# Mutations in a nanobody against a Cro/Cl family transcriptional regulator

The target was a Cro/Cl family transcriptional regulator from Pseudomonadota.

Target sequence: MDKLIAYINSLDKQARADFVSRCGTSENYMRKARSTGQQFRCELCVAIERASSGAVTRRDLREDWADVWPELAAQGAQA

Starting nanobody, numbered sequentially along the chain: DVQLQASGGGSVQAGGSLRLSCVASQNIVSEWPMGWYRQVPGSQRERVALIMNHMIQYAGSVEGRFTISRDNAKNSIYLQMNNLKPEDSAVYYCRAVWDSDYWGQGTQVTVSS

Predicted starting complex, target first:
């Protein structure tokens, strides 16, 4: 189960188009990358978190998020 | 599999309030897309509210009057509906998107003028 794919599946057609456009990519690219385990670049991870209003986070998108964004590890520990 | 049980519908006069509840059979309400939809006969279901993580969105027609919330300990989401109008009358459904798309049974909301 993939949180980005679940988020996309929750959107209607117009909202999906708007979301992927704001990320600067395509729905097909996102689905293929997640199904094959391809890692998104950091910039795309940030764009997805921003475009989804935090529904999908950088932590959800990269296994190495704590190494890339150590400030998130400090914030998450408080939650 | 996820089962969703919606409740809390009823009849109320315009200006009144109702609170809908939806209980999930799995611990999914905190991080996965959850929401409320409504359907009037002859139309498609329309999104009323969506919650995922700290993201909350409302349909424009209900913003300021309806509030979605959740209780993770009870695996539940809620819809507080205030200042109800006759056009809010519909069957309301809760939805969860996890490994598949899951829908609760409907609960009827009827608002009389």
């Amino acid at each position: 189960m993939d949180k980005l794919i679940a988020y996309i599946n929750s959107l209607d057609k117009q909202a999906r188009a708007d979301f992927v456009s704001r990320c600067g990519t395509s729905e097909n690219y996102m689905r293929k990358a997640r199904s094959t385990g391809q890692q998104f670049r950091c910039e795309l991870c940030v764009a997805i978190e921003r475009a989804s209003s935090g529904a999908v986070t950088r932590r959800d998108l990269r296994e190495d998020w704590a190494d890339v964004w150590p400030e998130l590890a400090a914030q998450g520990a408080q939650a | 599999d996820v089962q969703l049980q919606a409740s809390g519908g009823g009849s109320v006069q315009a200006g009144g309030s109702l609170r809908l509840s939806c209980v999930a059979s799995q611990n999914i309400v905190s991080e996965w897309p959850m929401g409320w939809y409504r359907q009037v006969p002859g139309s498609q279901r329309e999104r009323v509210a969506l919650i995922m993580n700290h993201m909350i969105q409302y349909a424009g027609s209900v913003e300021g009057r309806f509030t979605i919330s959740r209780d993770n300990a009870k695996n539940s989401i809620y819809l507080q509906m205030n200042n109800l109008k006759p056009e809010d009358s519909a069957v309301y459904y809760c939805r969860a998107v996890w490994d598949s798309d899951y829908w609760g049974q409907g609960t009827q909301v009827t608002v009389s003028s």

Every structure and binding outcome here comes from computation, not measurement.

## M to F at position 52

The predicted effect of M to F at position 52 was weaker binding. In CDR2, M52 had packed against target K3, Y7 and A55, whereas the variant could not be placed reliably. A rigid ring may fit this site less well than flexible methionine. The starting design remained the current lead.

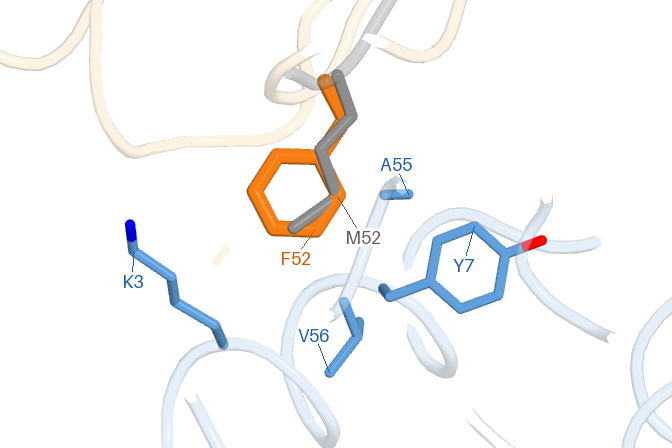
M to F at position 52 near target K3, Y7, A55 and V56, with the old side chain gray, the new one orange and target residues blue. These views use one predicted model apiece and draw its polar contacts as dashes; some don't hold up in repeat predictions, and the text doesn't count them.

## M to L at position 55 and W to P at position 98

When introduced together, M to L at position 55 and W to P at position 98 were predicted to impair binding severely. M55 in CDR2 had rested on target S53 and A55, and W98 in CDR3 on target M1. No dependable pose remained. Leucine shortens the reach and proline constrains the backbone, so either could have been responsible. Neither was kept.

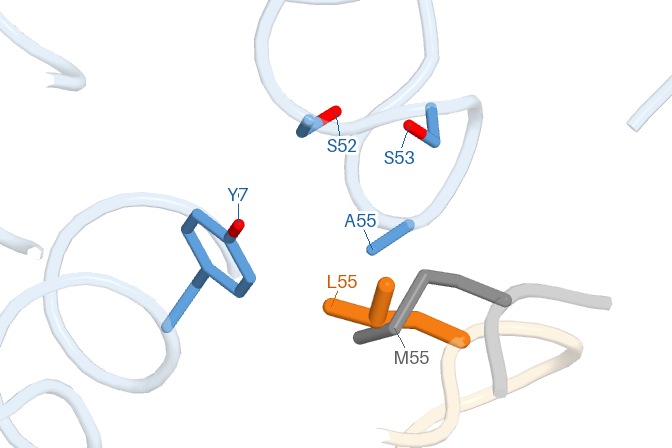
M to L at position 55 near target Y7, S52, S53 and A55.

## E to D at position 31

No effect on affinity was expected from E to D at position 31. Both acids packed against target K3 and formed a salt bridge with it, suggesting that this CDR1 position tolerated a shorter side chain of the same charge. The current lead was unchanged.

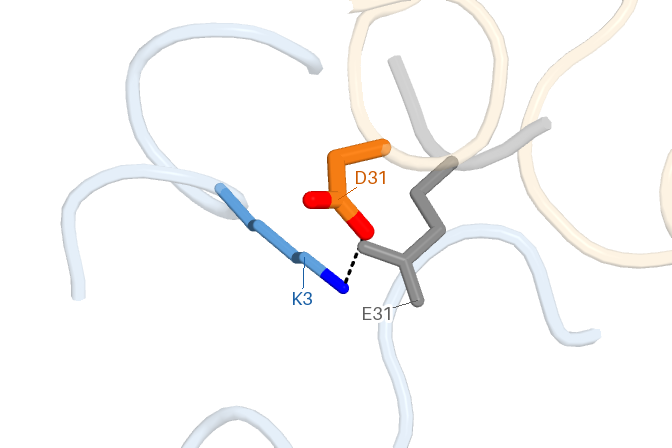
E to D at position 31 beside target K3.

## M to L at position 52

Judged against the current lead, M to L at position 52 reduced predicted binding. Methionine's packing on target K3, Y7 and A55 gave way to an uncertain pose. Since leucine is also hydrophobic and of similar size, the unbranched shape of methionine probably mattered. M52 stayed.

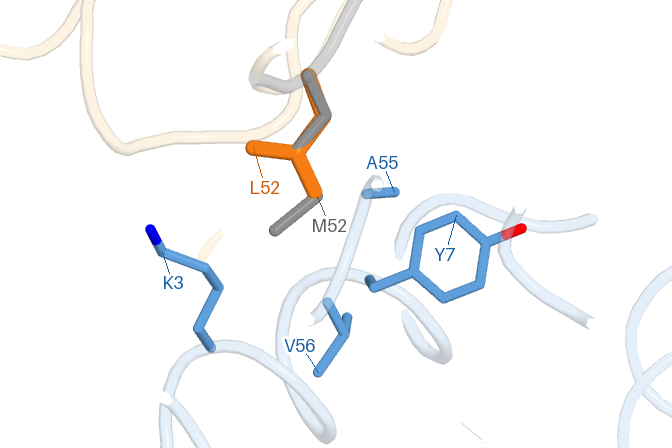
M to L at position 52 near target K3, Y7, A55 and V56.

## E to R at position 31, W to I at 98 and D to N at 99

Binding was modelled for E to R at position 31, W to I at 98 and D to N at 99, which together hurt it greatly. E31 had paired with target K3, while W98 and D99 had contacted target M1. The new complex was poorly defined. Arginine could repel the target lysine, although its effect was not separated from the CDR3 mutations. All were discarded.

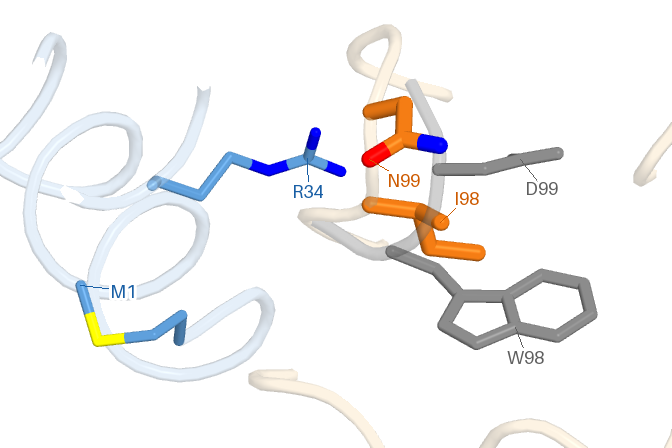
W to I at position 98 and D to N at 99, with target M1 and R34.

## P to L at position 33, M to F at 52 and H to Q at 54

Combining P to L at position 33, M to F at 52 and H to Q at 54 was predicted to weaken binding. P33 in CDR1 had packed on target A6 and S10, and H54 in CDR2 had grazed target S53 and G54. No clear binding mode emerged, and the variant was dropped. F52 alone had already been unfavorable, so little could be inferred about the other mutations.

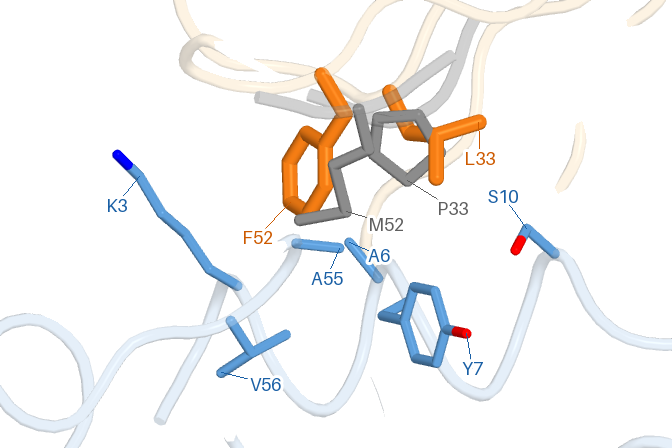
M to F at position 52 and P to L at 33, near target K3, A6, Y7, S10 and A55.

## E to D at position 31, H to R at 54 and W to F at 98

When introduced into this binder, E to D at position 31, H to R at 54 and W to F at 98 improved predicted binding. D31 preserved the salt bridge to target K3. R54, longer and more reliably positive than histidine, formed a new one with target E49. F98 gave up packing on target M1 and only brushed target A6.

The new charge pair was a plausible source of the gain, as D31 alone had been neutral, but R54 and F98 were not tested separately. This variant became the current lead.

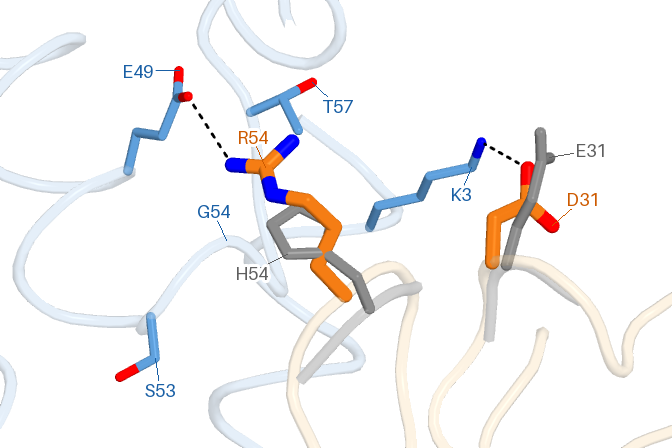
H to R at position 54 and E to D at 31, with target K3, E49, S53, G54 and T57.

## N to W at position 53 and R to Q at position 95

The expected effect on affinity of N to W at position 53 with R to Q at position 95 was strongly detrimental. N53 in CDR2 had packed on target A55 and hydrogen-bonded to its backbone. R95 in CDR3 had bonded to the backbone of target N9 and S10. The variant lacked a credible pose, perhaps because tryptophan was too bulky or glutamine too short to preserve these bonds. It was set aside.

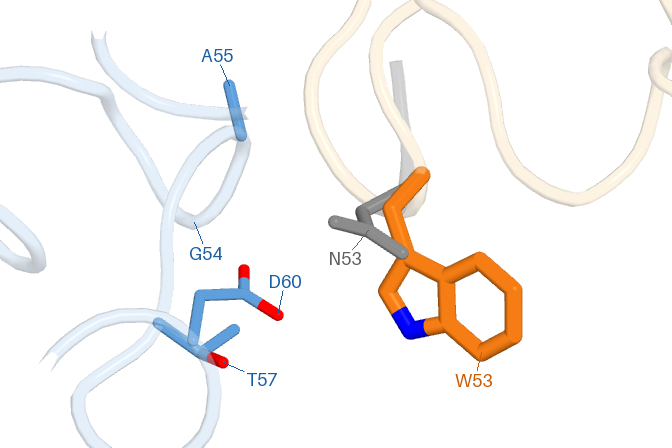
N to W at position 53, laid onto the earlier design's pose near target G54, A55, T57 and D60.

## M to I at position 52 and R to N at position 54

Relative to the current lead, M to I at position 52 with R to N at position 54 sharply reduced predicted binding. The binder's placement became uncertain. Isoleucine put a branched side chain where methionine had met target K3, Y7 and A55, and neutral asparagine could not form a salt bridge with target E49. Either may have contributed, and neither was retained.

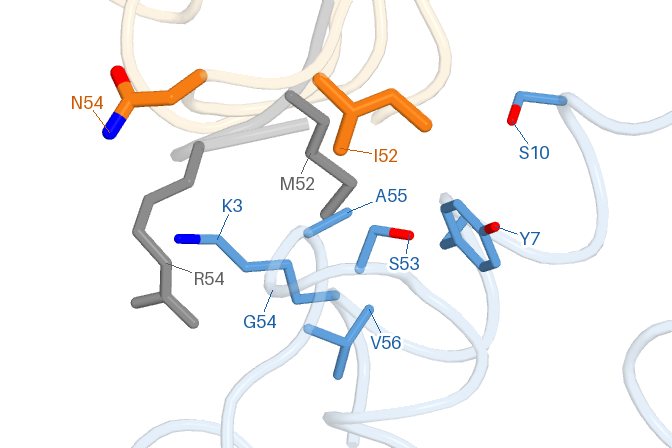
M to I at position 52 and R to N at 54, near target K3, Y7, S53, G54 and A55.

## D to L at position 31, V to D at 97 and F to D at 98

Binding was computed for D to L at position 31, V to D at 97 and F to D at 98, which jointly hurt it badly. No reliable complex was obtained. L31 lacked the charge to pair with target K3. In CDR3, aspartates replaced V97, which had packed on target A6 and S10, and the lightly contacting F98. Burying charge against this uncharged helical patch was probably costly. The current lead stood.

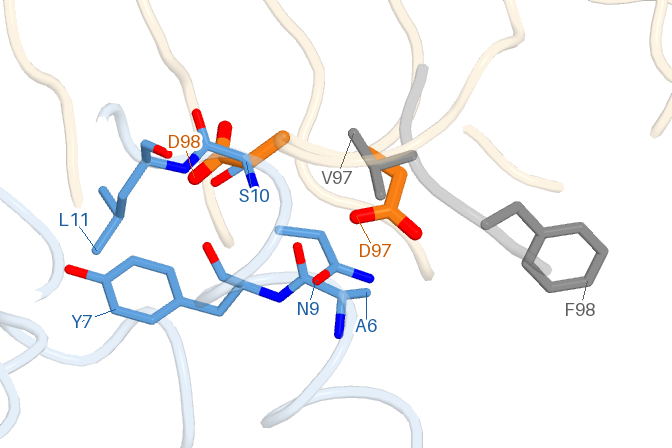
V to D at position 97 and F to D at 98, laid onto the earlier design's pose near target A6, Y7, N9, S10 and L11.

## F to Y at position 98

The predicted effect of F to Y at position 98 was stronger binding. Both rings made only marginal contact with target A6, so the contacts did not explain the benefit of the added hydroxyl. Y98 was carried into the current lead.

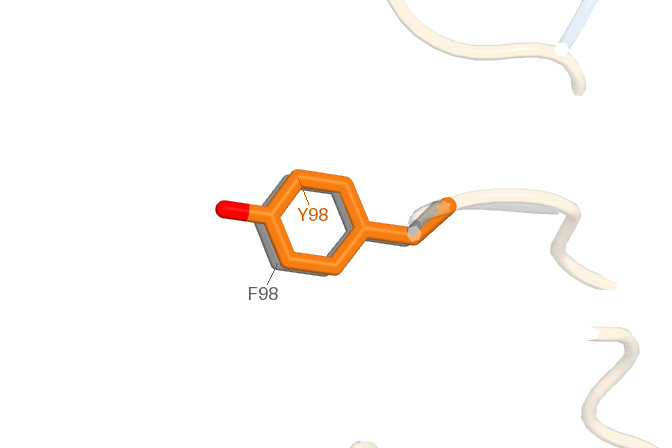
F to Y at position 98, with no target residue close enough to be drawn.

## N to M at position 53

When introduced alone, N to M at position 53 was predicted to impair binding severely. Asparagine had packed on target A55 and hydrogen-bonded to its backbone, whereas methionine yielded no trustworthy pose. Its side chain cannot donate a hydrogen bond, suggesting that this target loop needed a compact polar partner. N53 stayed.

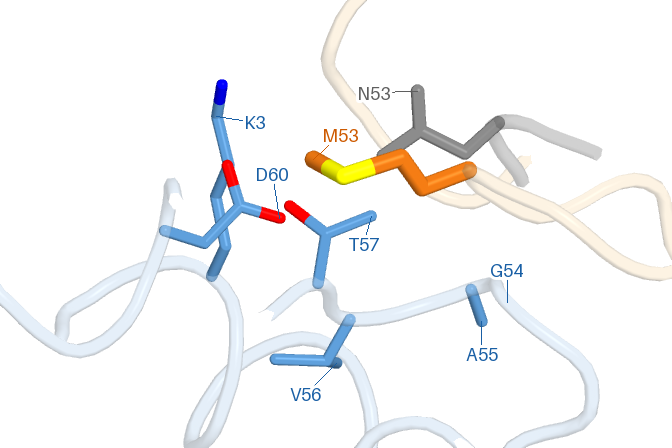
N to M at position 53, laid onto the earlier design's pose near target G54, A55, V56, T57 and D60.

## W to T at position 32 and N to V at position 53

The expected effect on affinity of W to T at position 32 with N to V at position 53 was very unfavorable. W32 in CDR1 had covered target D2, K3 and A6, a surface probably too broad for threonine. Valine, like methionine, lacked the amide that N53 offered to target A55. The pose was unresolved, and the pair was rejected without either mutation's share being known.

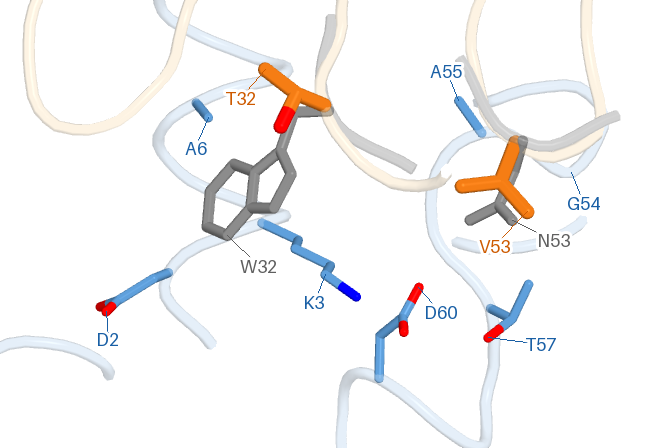
N to V at position 53 and W to T at 32, laid onto the earlier design's pose near target D2, K3, A6, G54 and A55.

## L to D at position 50 and M to W at position 55

Judged against the current lead, L to D at position 50 with M to W at position 55 improved predicted binding. W55 kept methionine's contacts with target S53 and A55 and extended to target Y7 and L11, hydrophobic partners suited to a broad ring. In CDR2, L50 had skimmed target S10, while D50 made no consistent target contact. The binder's framework residue R47 also gained a hydrogen bond to the backbone of target S10.

Wider packing, the new bond or both could explain the gain. The mutations entered the current lead together.

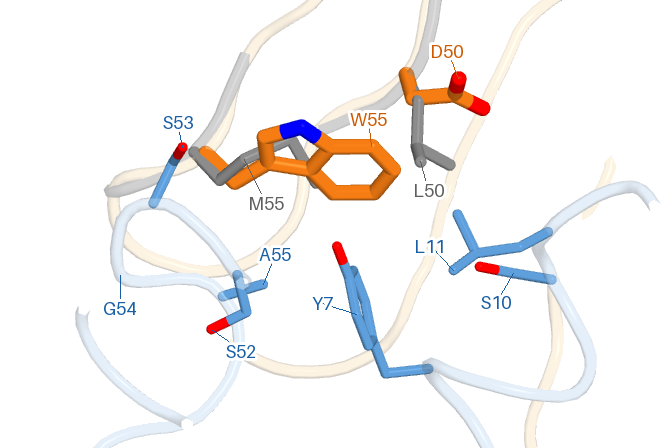
M to W at position 55 and L to D at 50, near target Y7, S10, L11, S53 and A55.

## P to G at position 33 and R to A at position 54

Binding was modelled for P to G at position 33 with R to A at position 54, which hurt it substantially. P33 had packed on target A6 and S10, while R54 had paired with target E49 and lain against target G54. The variant could not be positioned with confidence. Glycine may have loosened CDR1, and alanine removed the charge. Neither was adopted.

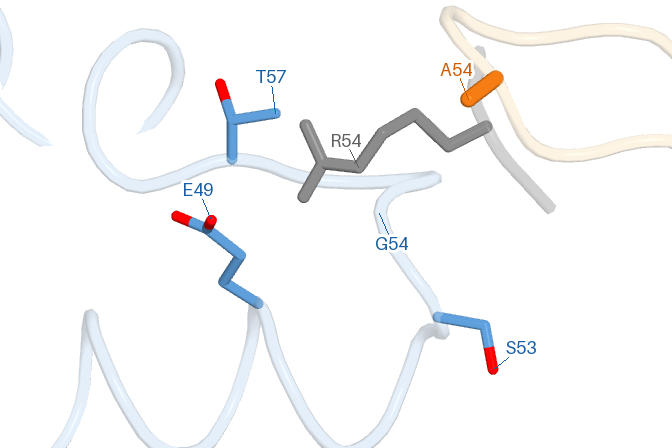
R to A at position 54 near target E49, S53, G54 and T57.

## W to I at position 55

The predicted effect of W to I at position 55 was much weaker binding. Tryptophan had spanned target Y7, L11, S53 and A55, but isoleucine gave no convincing pose. A short, branched side chain probably could not reach across this patch as tryptophan did, or partway as methionine had. W55 was retained.

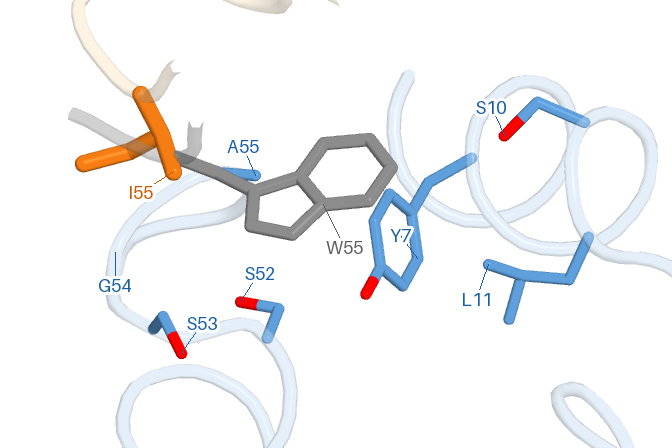
W to I at position 55 near target Y7, L11, S53 and A55.

## W to H at position 32, R to L at 95 and D to N at 99

When introduced together, W to H at position 32, R to L at 95 and D to N at 99 greatly impaired predicted binding and left the pose uncertain. Histidine offered less surface than W32 had laid over target M1, D2, K3 and A6. Leucine could not replace the hydrogen bonds from R95 to target N9 and S10. D99 had only grazed target M1. The effects were not separable, and the current lead was kept.

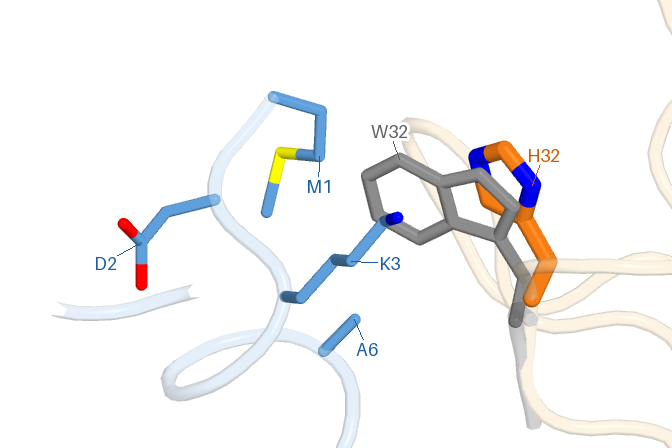
W to H at position 32, laid onto the earlier design's pose near target M1, D2, K3 and A6.

## Final design and target preferences

The best design carried D31, D50, R54, W55 and Y98. Its modelled interface was confident, and its predicted binding was far better than that of the starting nanobody.

Final sequence: DVQLQASGGGSVQAGGSLRLSCVASQNIVSDWPMGWYRQVPGSQRERVADIMNRWIQYAGSVEGRFTISRDNAKNSIYLQMNNLKPEDSAVYYCRAVYDSDYWGQGTQVTVSS

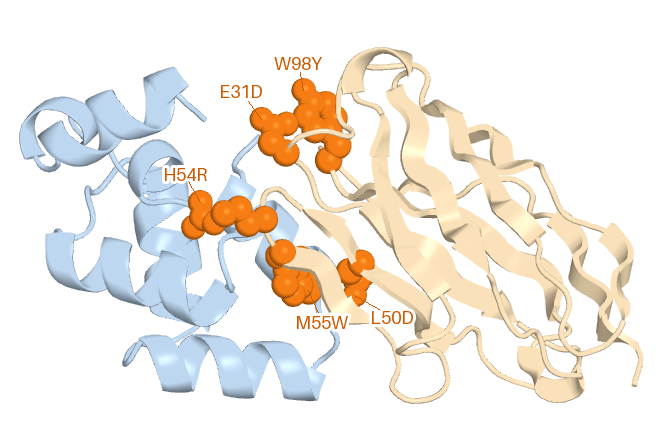
The final complex, with the target pale blue, the binder pale orange and side chains that differ from the start as orange spheres.

The predictions favored a binder that gripped both the target's first helix and its S53–A55 loop. Packing came from a broad ring at binder position 32, compact P33 and V97 against target A6 and S10, flexible M52, and a large aromatic at 55 reaching target Y7 and L11. Polar contacts came from an acid at 31 facing target K3, arginine at 54 facing target E49, and backbone hydrogen bonds from N53 to target A55, R95 to target N9 and S10, and R47 to target S10. Tyrosine was preferred to phenylalanine at 98 for reasons that remained unclear.

The clearest mutations to avoid, each unfavorable alone in the models, were F or L at binder position 52, M at 53 and I at 55. The predictions also disfavored losing the charge at 31 or 54, shrinking W32, replacing P33 or R95, and placing acids at 97 and 98, although that evidence came only from combined mutations.